Scientist: How does an antibody grip a surface where flexible, positively charged arginines lie beside hydrophobic side chains and a few acids? That is the problem at this site on bacterial ferrous iron transport protein A.

Target: MTDQTTEITLDQLTTGDQAKVVRISGERRMRRRLLDMGLITGETVAIKAVAPLGDPLELIVKGYQLSLRKQDARQIIVEVSRATTS

Starting Fv: VH: EVQLQQSGAELARPGASVKLSCKASGYTFTDYFMQWVKQRPGQGLEWIGAILPYNGFIRYIQNFKGKATLTADKSSSTAYMQLSSLASEDSAVYYCARDDEPYHLYGMAYWGQGTSVTVSS VL: DIVMTQSPASLSMAIGEKVTIRCITSTDINAGPNWYQQKPGEPPKLLISEDGDLQPGVPSRFSSSGYGTDFVFTIENMLSEDVADYYCLQEIMLKGTFGGGTKLEIK

This is the structural model for those sequences.
């Protein structure tokens, strides 16, 4: 039996979810900013909260809190694990 | 100057394994994906996989899962690809290539010279 | 895995003509493919990165356009030095897929 991961964008996660960063798409300047915030391939991000209007997301990355708009989160591809049977 | 120096040509028997190396210099080895590409004689390019030496993150295309194993040695700035259970279709030139951007797959801007692998009885 | 369909497989063009090579992905990749040139006996050379940016030293007669699943690589005013094989590559999910390649020759 192997675990199967699902790759989705970060904006699709909700409070309590956790995922691993795969890559950042989009414009180079924004990509550089997000990488500088610690959103590097292989890092774990956790959704701490979603603001009452559904935007922005509050994340935990490398133990610190980060506020991120959904439009930016759509540029971040993450890997979410779930069990599968074969 | 970014340089990728690949190991020499390999001649192997069917069923054997070979381990190809790609020694990097001129940049911070850990910060960039290293990718591997196959090209059989007279054929097109096939993407095999990528490794980020920073944390060992790895991806393979489905056709190479179980065939190729990527590793990286930070202390020697060398990436490796092991090919297992060699068959005639594994005879090809294998390239290593470094991405243009740190921590991202943007485009393979720097290439090794290629390593020829020939599988024969 | 994303399928990359590249056409044509071969193309003969006269000097000065416009070269057009297409790549179609099986799904929306939300970015452009990158494009490579390969001459005999050499490793591939990156011409255009996923943002459509030309690599240093690549002439402005090379360009790429498209969105979604349909992408086009263009050489304006073909020169003899452009005789090569050309490949598109997508890597959107950290899994690369090359197009089948296009052999470009002088007519």
């Amino acid at each position: 039996m192997t675990d199967q991961t699902t790759e989705i964008t970060l904006d699709q996660l909700t409070t309590g979810d956790q995922a691993k960063v795969v890559r950042i798409s989009g414009e180079r300047r924004m990509r550089r900013r997000l990488l500088d915030m610690g959103l590097i391939t292989g890092e774990t991000v956790a959704i701490k909260a979603v603001a009452p209007l559904g935007d922005p997301l509050e994340l935990i990355v490398k133990g610190y809190q980060l506020s991120l708009r959904k439009q930016d989160a759509r540029q971040i591809i993450v890997e979410v694990s779930r069990a599968t049977t074969s | 100057e970014v340089q990728l120096q690949q190991s020499g040509a390999e001649l192997a028997r069917p069923g054997a394994s070979v381990k190809l190396s790609c020694k990097a210099s001129g940049y911070t080895f850990t910060d960039y994906f290293m990718q591997w590409v196959k090209q059989r004689p007279g054929q097109g390019l096939e993407w095999i996989g990528a490794i980020l030496p920073y944390n060992g993150f790895i991806r393979y295309i489905q056709n190479f899962k179980g065939k190729a194993t990527l590793t990286a040695d930070k202390s020697s700035s060398t990436a490796y690809m092991q090919l297992s259970s060699l068959a005639s279709e594994d005879s090809a030139v294998y390239y290593c290539a470094r991405d243009d951007e740190p921590y991202h797959l943007y485009g393979m801007a720097y290439w090794g010279q290629g390593t020829s692998v020939t599988v024969s009885s | 895995d994303i399928v990359m369909t590249q056409s044509p497989a071969s193309l003969s063009m006269a000097i000065g003509e416009k070269v057009t090579i297409r790549c179609i992905t099986s799904t929306d990749i939300n970015a452009g493919p990158n494009w490579y040139q390969q001459k005999p006996g050499e490793p591939p050379k990156l011409l255009i990165s996923e943002d459509g940016d030309l690599q240093p030293g690549v002439p402005s007669r090379f360009s790429s356009s498209g969105y979604g699943t349909d992408f086009v690589f263009t050489i304006e005013n073909m020169l003899s030095e452009d005789v090569a094989d050309y490949y598109c590559l997508q890597e959107i999910m950290l899994k690369g897929t090359f197009g089948g390649g296009t052999k470009l020759e002088i007519k």

Colleague: Every structure here, and every gain, loss or tie, is a computational estimate. Numbering runs sequentially along each chain.

Scientist: Is light L94F predicted to help or harm the complex?

Colleague: Harm. This CDR-L3 leucine rests against target V22 and R23, and with phenylalanine the variant has no reliable pose. The larger, rigid ring may not fit there.

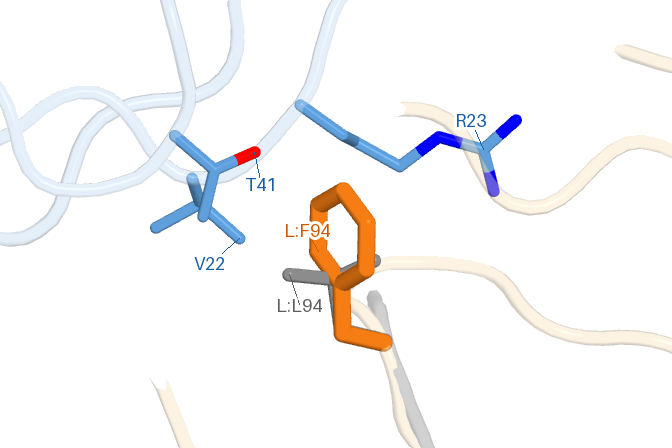
Light L94F near target V22, R23 and T41, with the old side chain gray, the new one orange and target residues blue. These views use one predicted model apiece and draw its polar contacts as dashes; the discussion ignores those that don't recur across predictions.

Scientist: What is expected of light D51R?

Colleague: Probably weaker binding than the incumbent, our best design so far. The CDR-L2 aspartate forms a salt bridge with target R31. Arginine would put like charges together, which may explain why no dependable pose emerges.

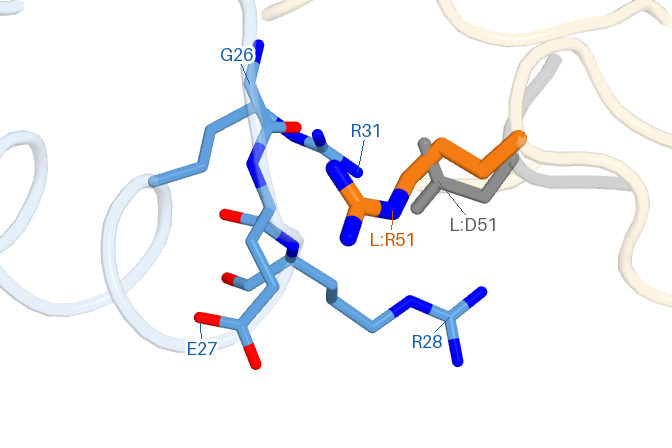
Light D51R near target R28 and R31.

Scientist: Does heavy L105G make the binder less sticky?

Colleague: No, it is predicted to be stickier, and becomes the incumbent. The CDR-H3 leucine only grazes target R23, and glycine makes little contact either. The changes are nearby: heavy P102 and H104 gain backbone hydrogen bonds to target R31, and heavy Y106 bonds to the backbone of target G26, though H104 loses its bond to R23. Glycine plausibly lets the loop settle differently.

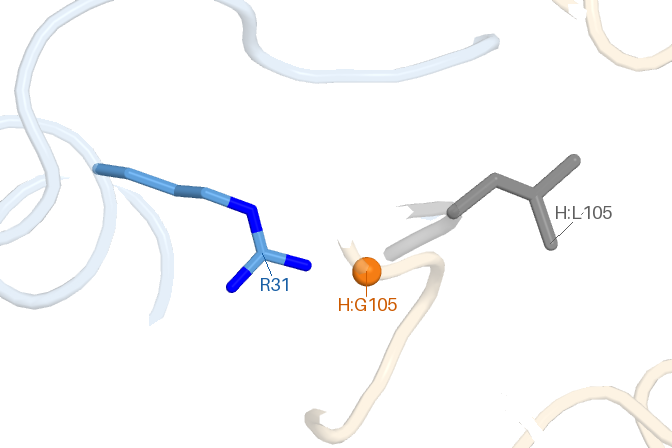
Heavy L105G beside target R31.

Scientist: Does light E91M help or harm?

Colleague: Neither; it is computed to be roughly neutral and is not kept. Both side chains at this CDR-L3 position merely brush target R23. The backbone bonds from heavy P102 and H104 to target R31 disappear, as does H104's packing against R23, without an evident cost.

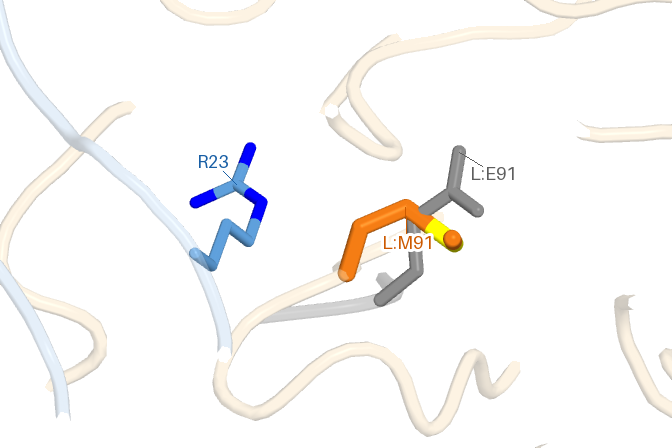
Light E91M beside target R23.

Scientist: How should heavy N55S compare with the incumbent?

Colleague: Binding is likely impaired. This CDR-H2 asparagine hydrogen-bonds to the backbone of target T41, whereas serine just lies against G42, perhaps too short to reach. New contacts from heavy F57 to target V22 and heavy H104 to R23 apparently do not compensate.

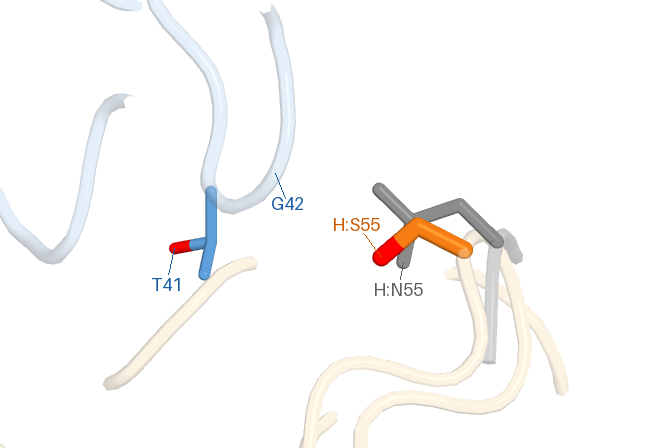
Heavy N55S near target T41 and G42.

Scientist: Does the grip loosen with heavy F57Q?

Colleague: Yes, in the prediction. The CDR-H2 ring covers target K20, T41 and G42. Glutamine finds no lasting contact, and the pose shifts. A flexible amide seems a poor replacement for that flat surface.

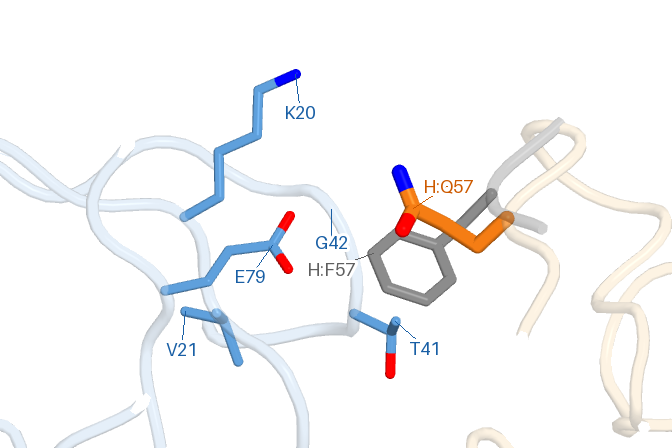
Heavy F57Q near target K20, T41 and G42.

Scientist: Is heavy Y106G harmful or helpful?

Colleague: Helpful by this estimate, so it joins L105G in the incumbent. The CDR-H3 tyrosine bonds to target G26 and lies against R28 and R31, while glycine only skims R23. However, light D51 regains its salt bridge to R31, and heavy P102 moves its backbone bond from target R31 to R32; heavy H104 loses its backbone bond to R31. Removing the ring may let the loop and the arginines arrange themselves more comfortably.

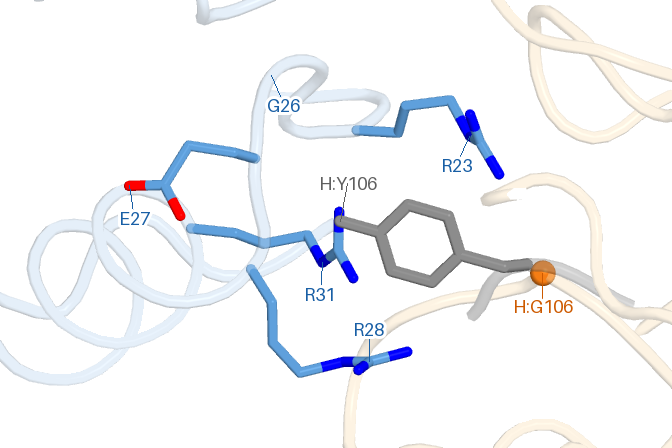
Heavy Y106G near target R23, G26, R28 and R31.

Scientist: What is the forecast for heavy G105E?

Colleague: Binding comparable to the incumbent, so glycine stays. Position 105 now hydrogen-bonds to target R23 through its backbone, which glutamate can also do. The acid adds no salt bridge, while heavy R59 loses its bridge to target E7 and light M93 leaves target I77.

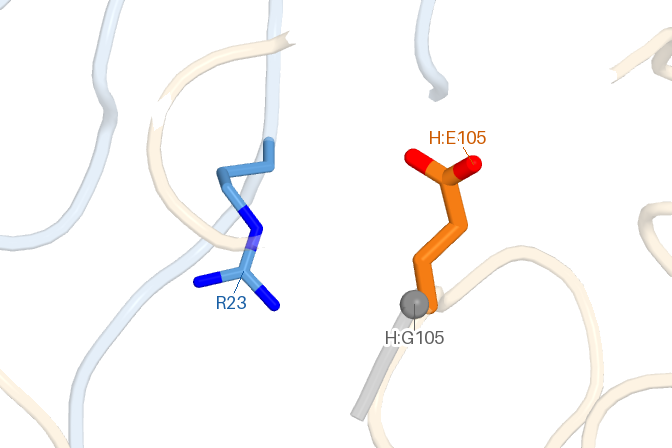
Heavy G105E beside target R23.

Scientist: Is the binder less sticky with light D53E?

Colleague: No, it is modelled as about equally sticky, and aspartate remains. That CDR-L2 residue pairs with target R28, whereas the longer glutamate holds no consistent contact. This salt bridge therefore seems to contribute little.

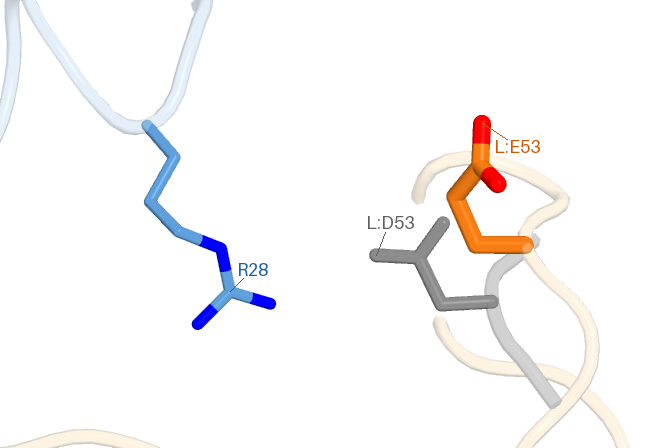
Light D53E beside target R28.

Scientist: On the present incumbent, does light E91M help or harm?

Colleague: It is predicted to help, and is carried forward. Either residue still hardly meets target R23. But heavy H104 gains a backbone bond to R23 and light K95 a salt bridge to target E7, while heavy P102 releases R32. The effect looks indirect, and since the earlier background differs only at heavy 106, it appears to depend on Y106G.

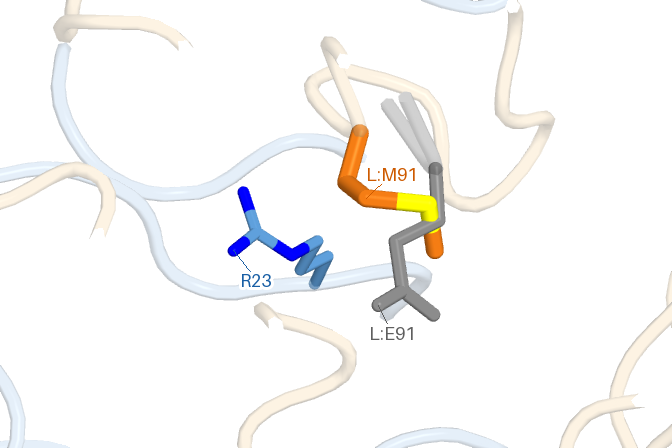
Light E91M with target R23, in the heavy L105G/Y106G background.

Scientist: What should we expect from heavy G105W?

Colleague: Likely weaker binding. Tryptophan trades glycine's backbone bond to target R23 for packing against V22 and R23, and the pose moves. Heavy Y54 reaches target I40 and light M93 reaches V22, but the links from heavy R59 to E7, heavy H104's backbone to R23 and light L94 to V22 break. Taken with leucine and glutamate, this suggests the position tolerates a flexible acid better than hydrophobic bulk.

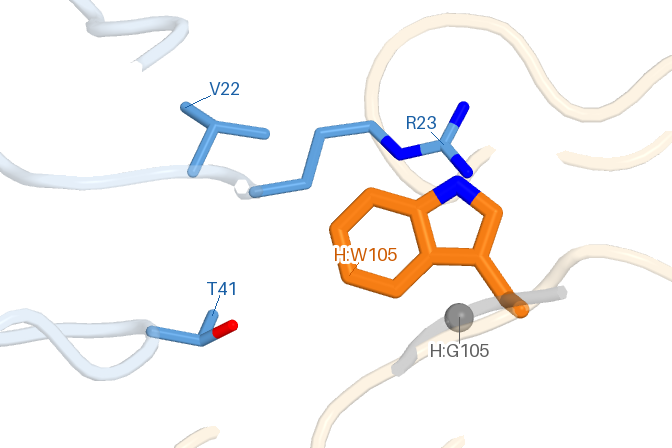
Heavy G105W near target V22 and R23.

Scientist: Does heavy F57S reduce stickiness?

Colleague: No, the estimate is about level, and phenylalanine is retained. Serine replaces the ring's packing on target T41 and G42 with a hydrogen bond to the T41 backbone, while light L94 loses touch with target V22. That bond, which glutamine does not make, may offset the missing ring.

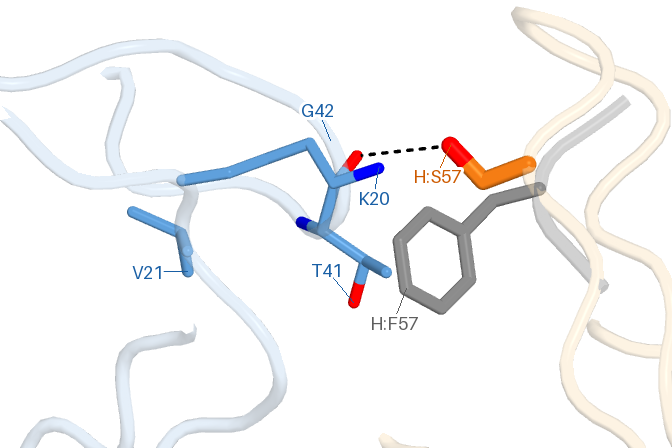
Heavy F57S near target T41 and G42.

Scientist: Would heavy H104A help or harm?

Colleague: The prediction is harm. This CDR-H3 histidine hydrogen-bonds to target R23 and R31 and lies against R31. Alanine keeps only the backbone bond to R23. Heavy D100 gains a salt bridge to target R28, and heavy E101 and P102 engage R32, but these seem not to replace a polar ring spanning two arginines.

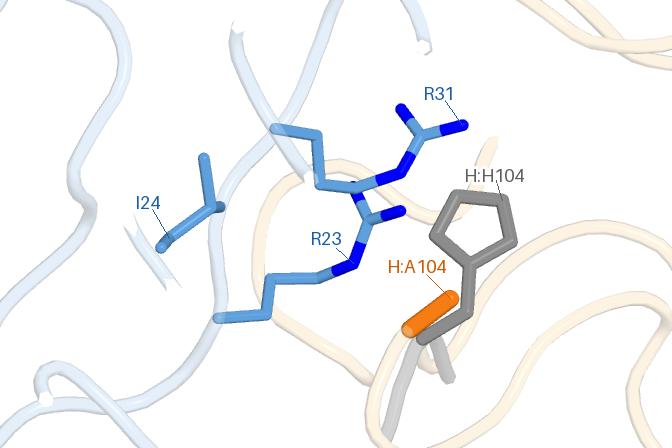
Heavy H104A near target R23 and R31.

Scientist: How is heavy R59L expected to fare?

Colleague: Far worse than the incumbent in computed binding. The CDR-H2 arginine forms salt bridges with target E7 and E79 and leans on V22. Leucine, shorter and uncharged, sustains none of this, presumably leaving those acids short of a partner.

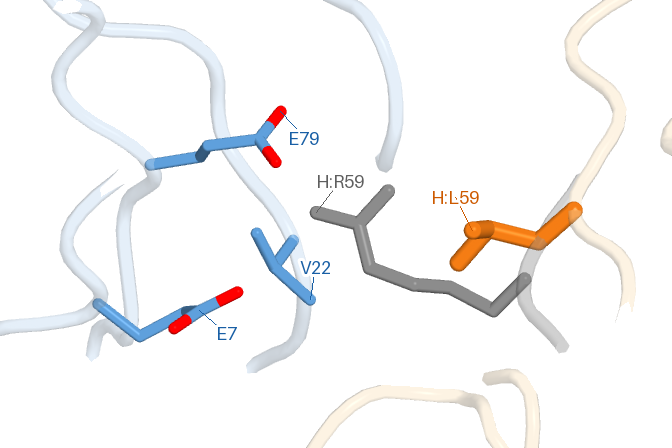
Heavy R59L near target E7, V22 and E79.

Scientist: And does heavy F57L make it less sticky?

Colleague: Yes, as modelled. Leucine still touches target T41 but loses G42. It offers neither phenylalanine's broad face nor serine's hydrogen bond, so hydrophobicity alone seems insufficient.

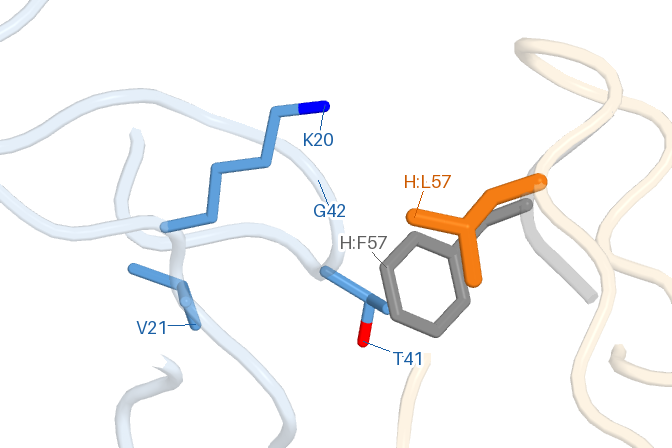
Heavy F57L near target T41 and G42.

Scientist: Which design comes out best overall?

Colleague: Heavy L105G/Y106G with light E91M. Its predicted binding is far better than the starting design's, and its interface is modelled with confidence.

Final design: VH: EVQLQQSGAELARPGASVKLSCKASGYTFTDYFMQWVKQRPGQGLEWIGAILPYNGFIRYIQNFKGKATLTADKSSSTAYMQLSSLASEDSAVYYCARDDEPYHGGGMAYWGQGTSVTVSS VL: DIVMTQSPASLSMAIGEKVTIRCITSTDINAGPNWYQQKPGEPPKLLISEDGDLQPGVPSRFSSSGYGTDFVFTIENMLSEDVADYYCLQMIMLKGTFGGGTKLEIK

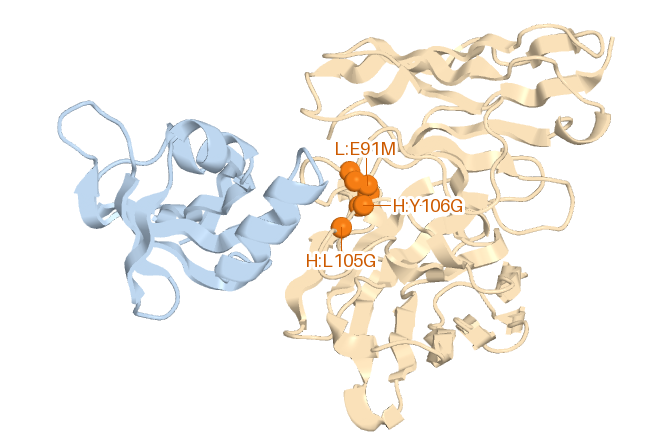
The final complex, with the target pale blue, the binder pale orange and side chains that differ from the start as orange spheres.

Scientist: So what does this target want from a binder?

Colleague: The predictions favor arginine at heavy 59 for target E7 and E79, and histidine at heavy 104 between target R23 and R31. Around target T41, they favor asparagine at heavy 55 and either phenylalanine or serine at heavy 57. Light 94 suits leucine against target V22 and R23. Heavy E101 and light E50 pair with the arginines, and heavy Y103 covers target L35 and I40, though no variant tests those three.

Glycines at heavy 105 and 106 are favored, and with both present, methionine at light 91. The things to avoid are hydrophobic bulk at heavy 105, phenylalanine at light 94, positive charge at light 51, glutamine or leucine at heavy 57, and stripping the polar contacts from heavy 55, 59 or 104.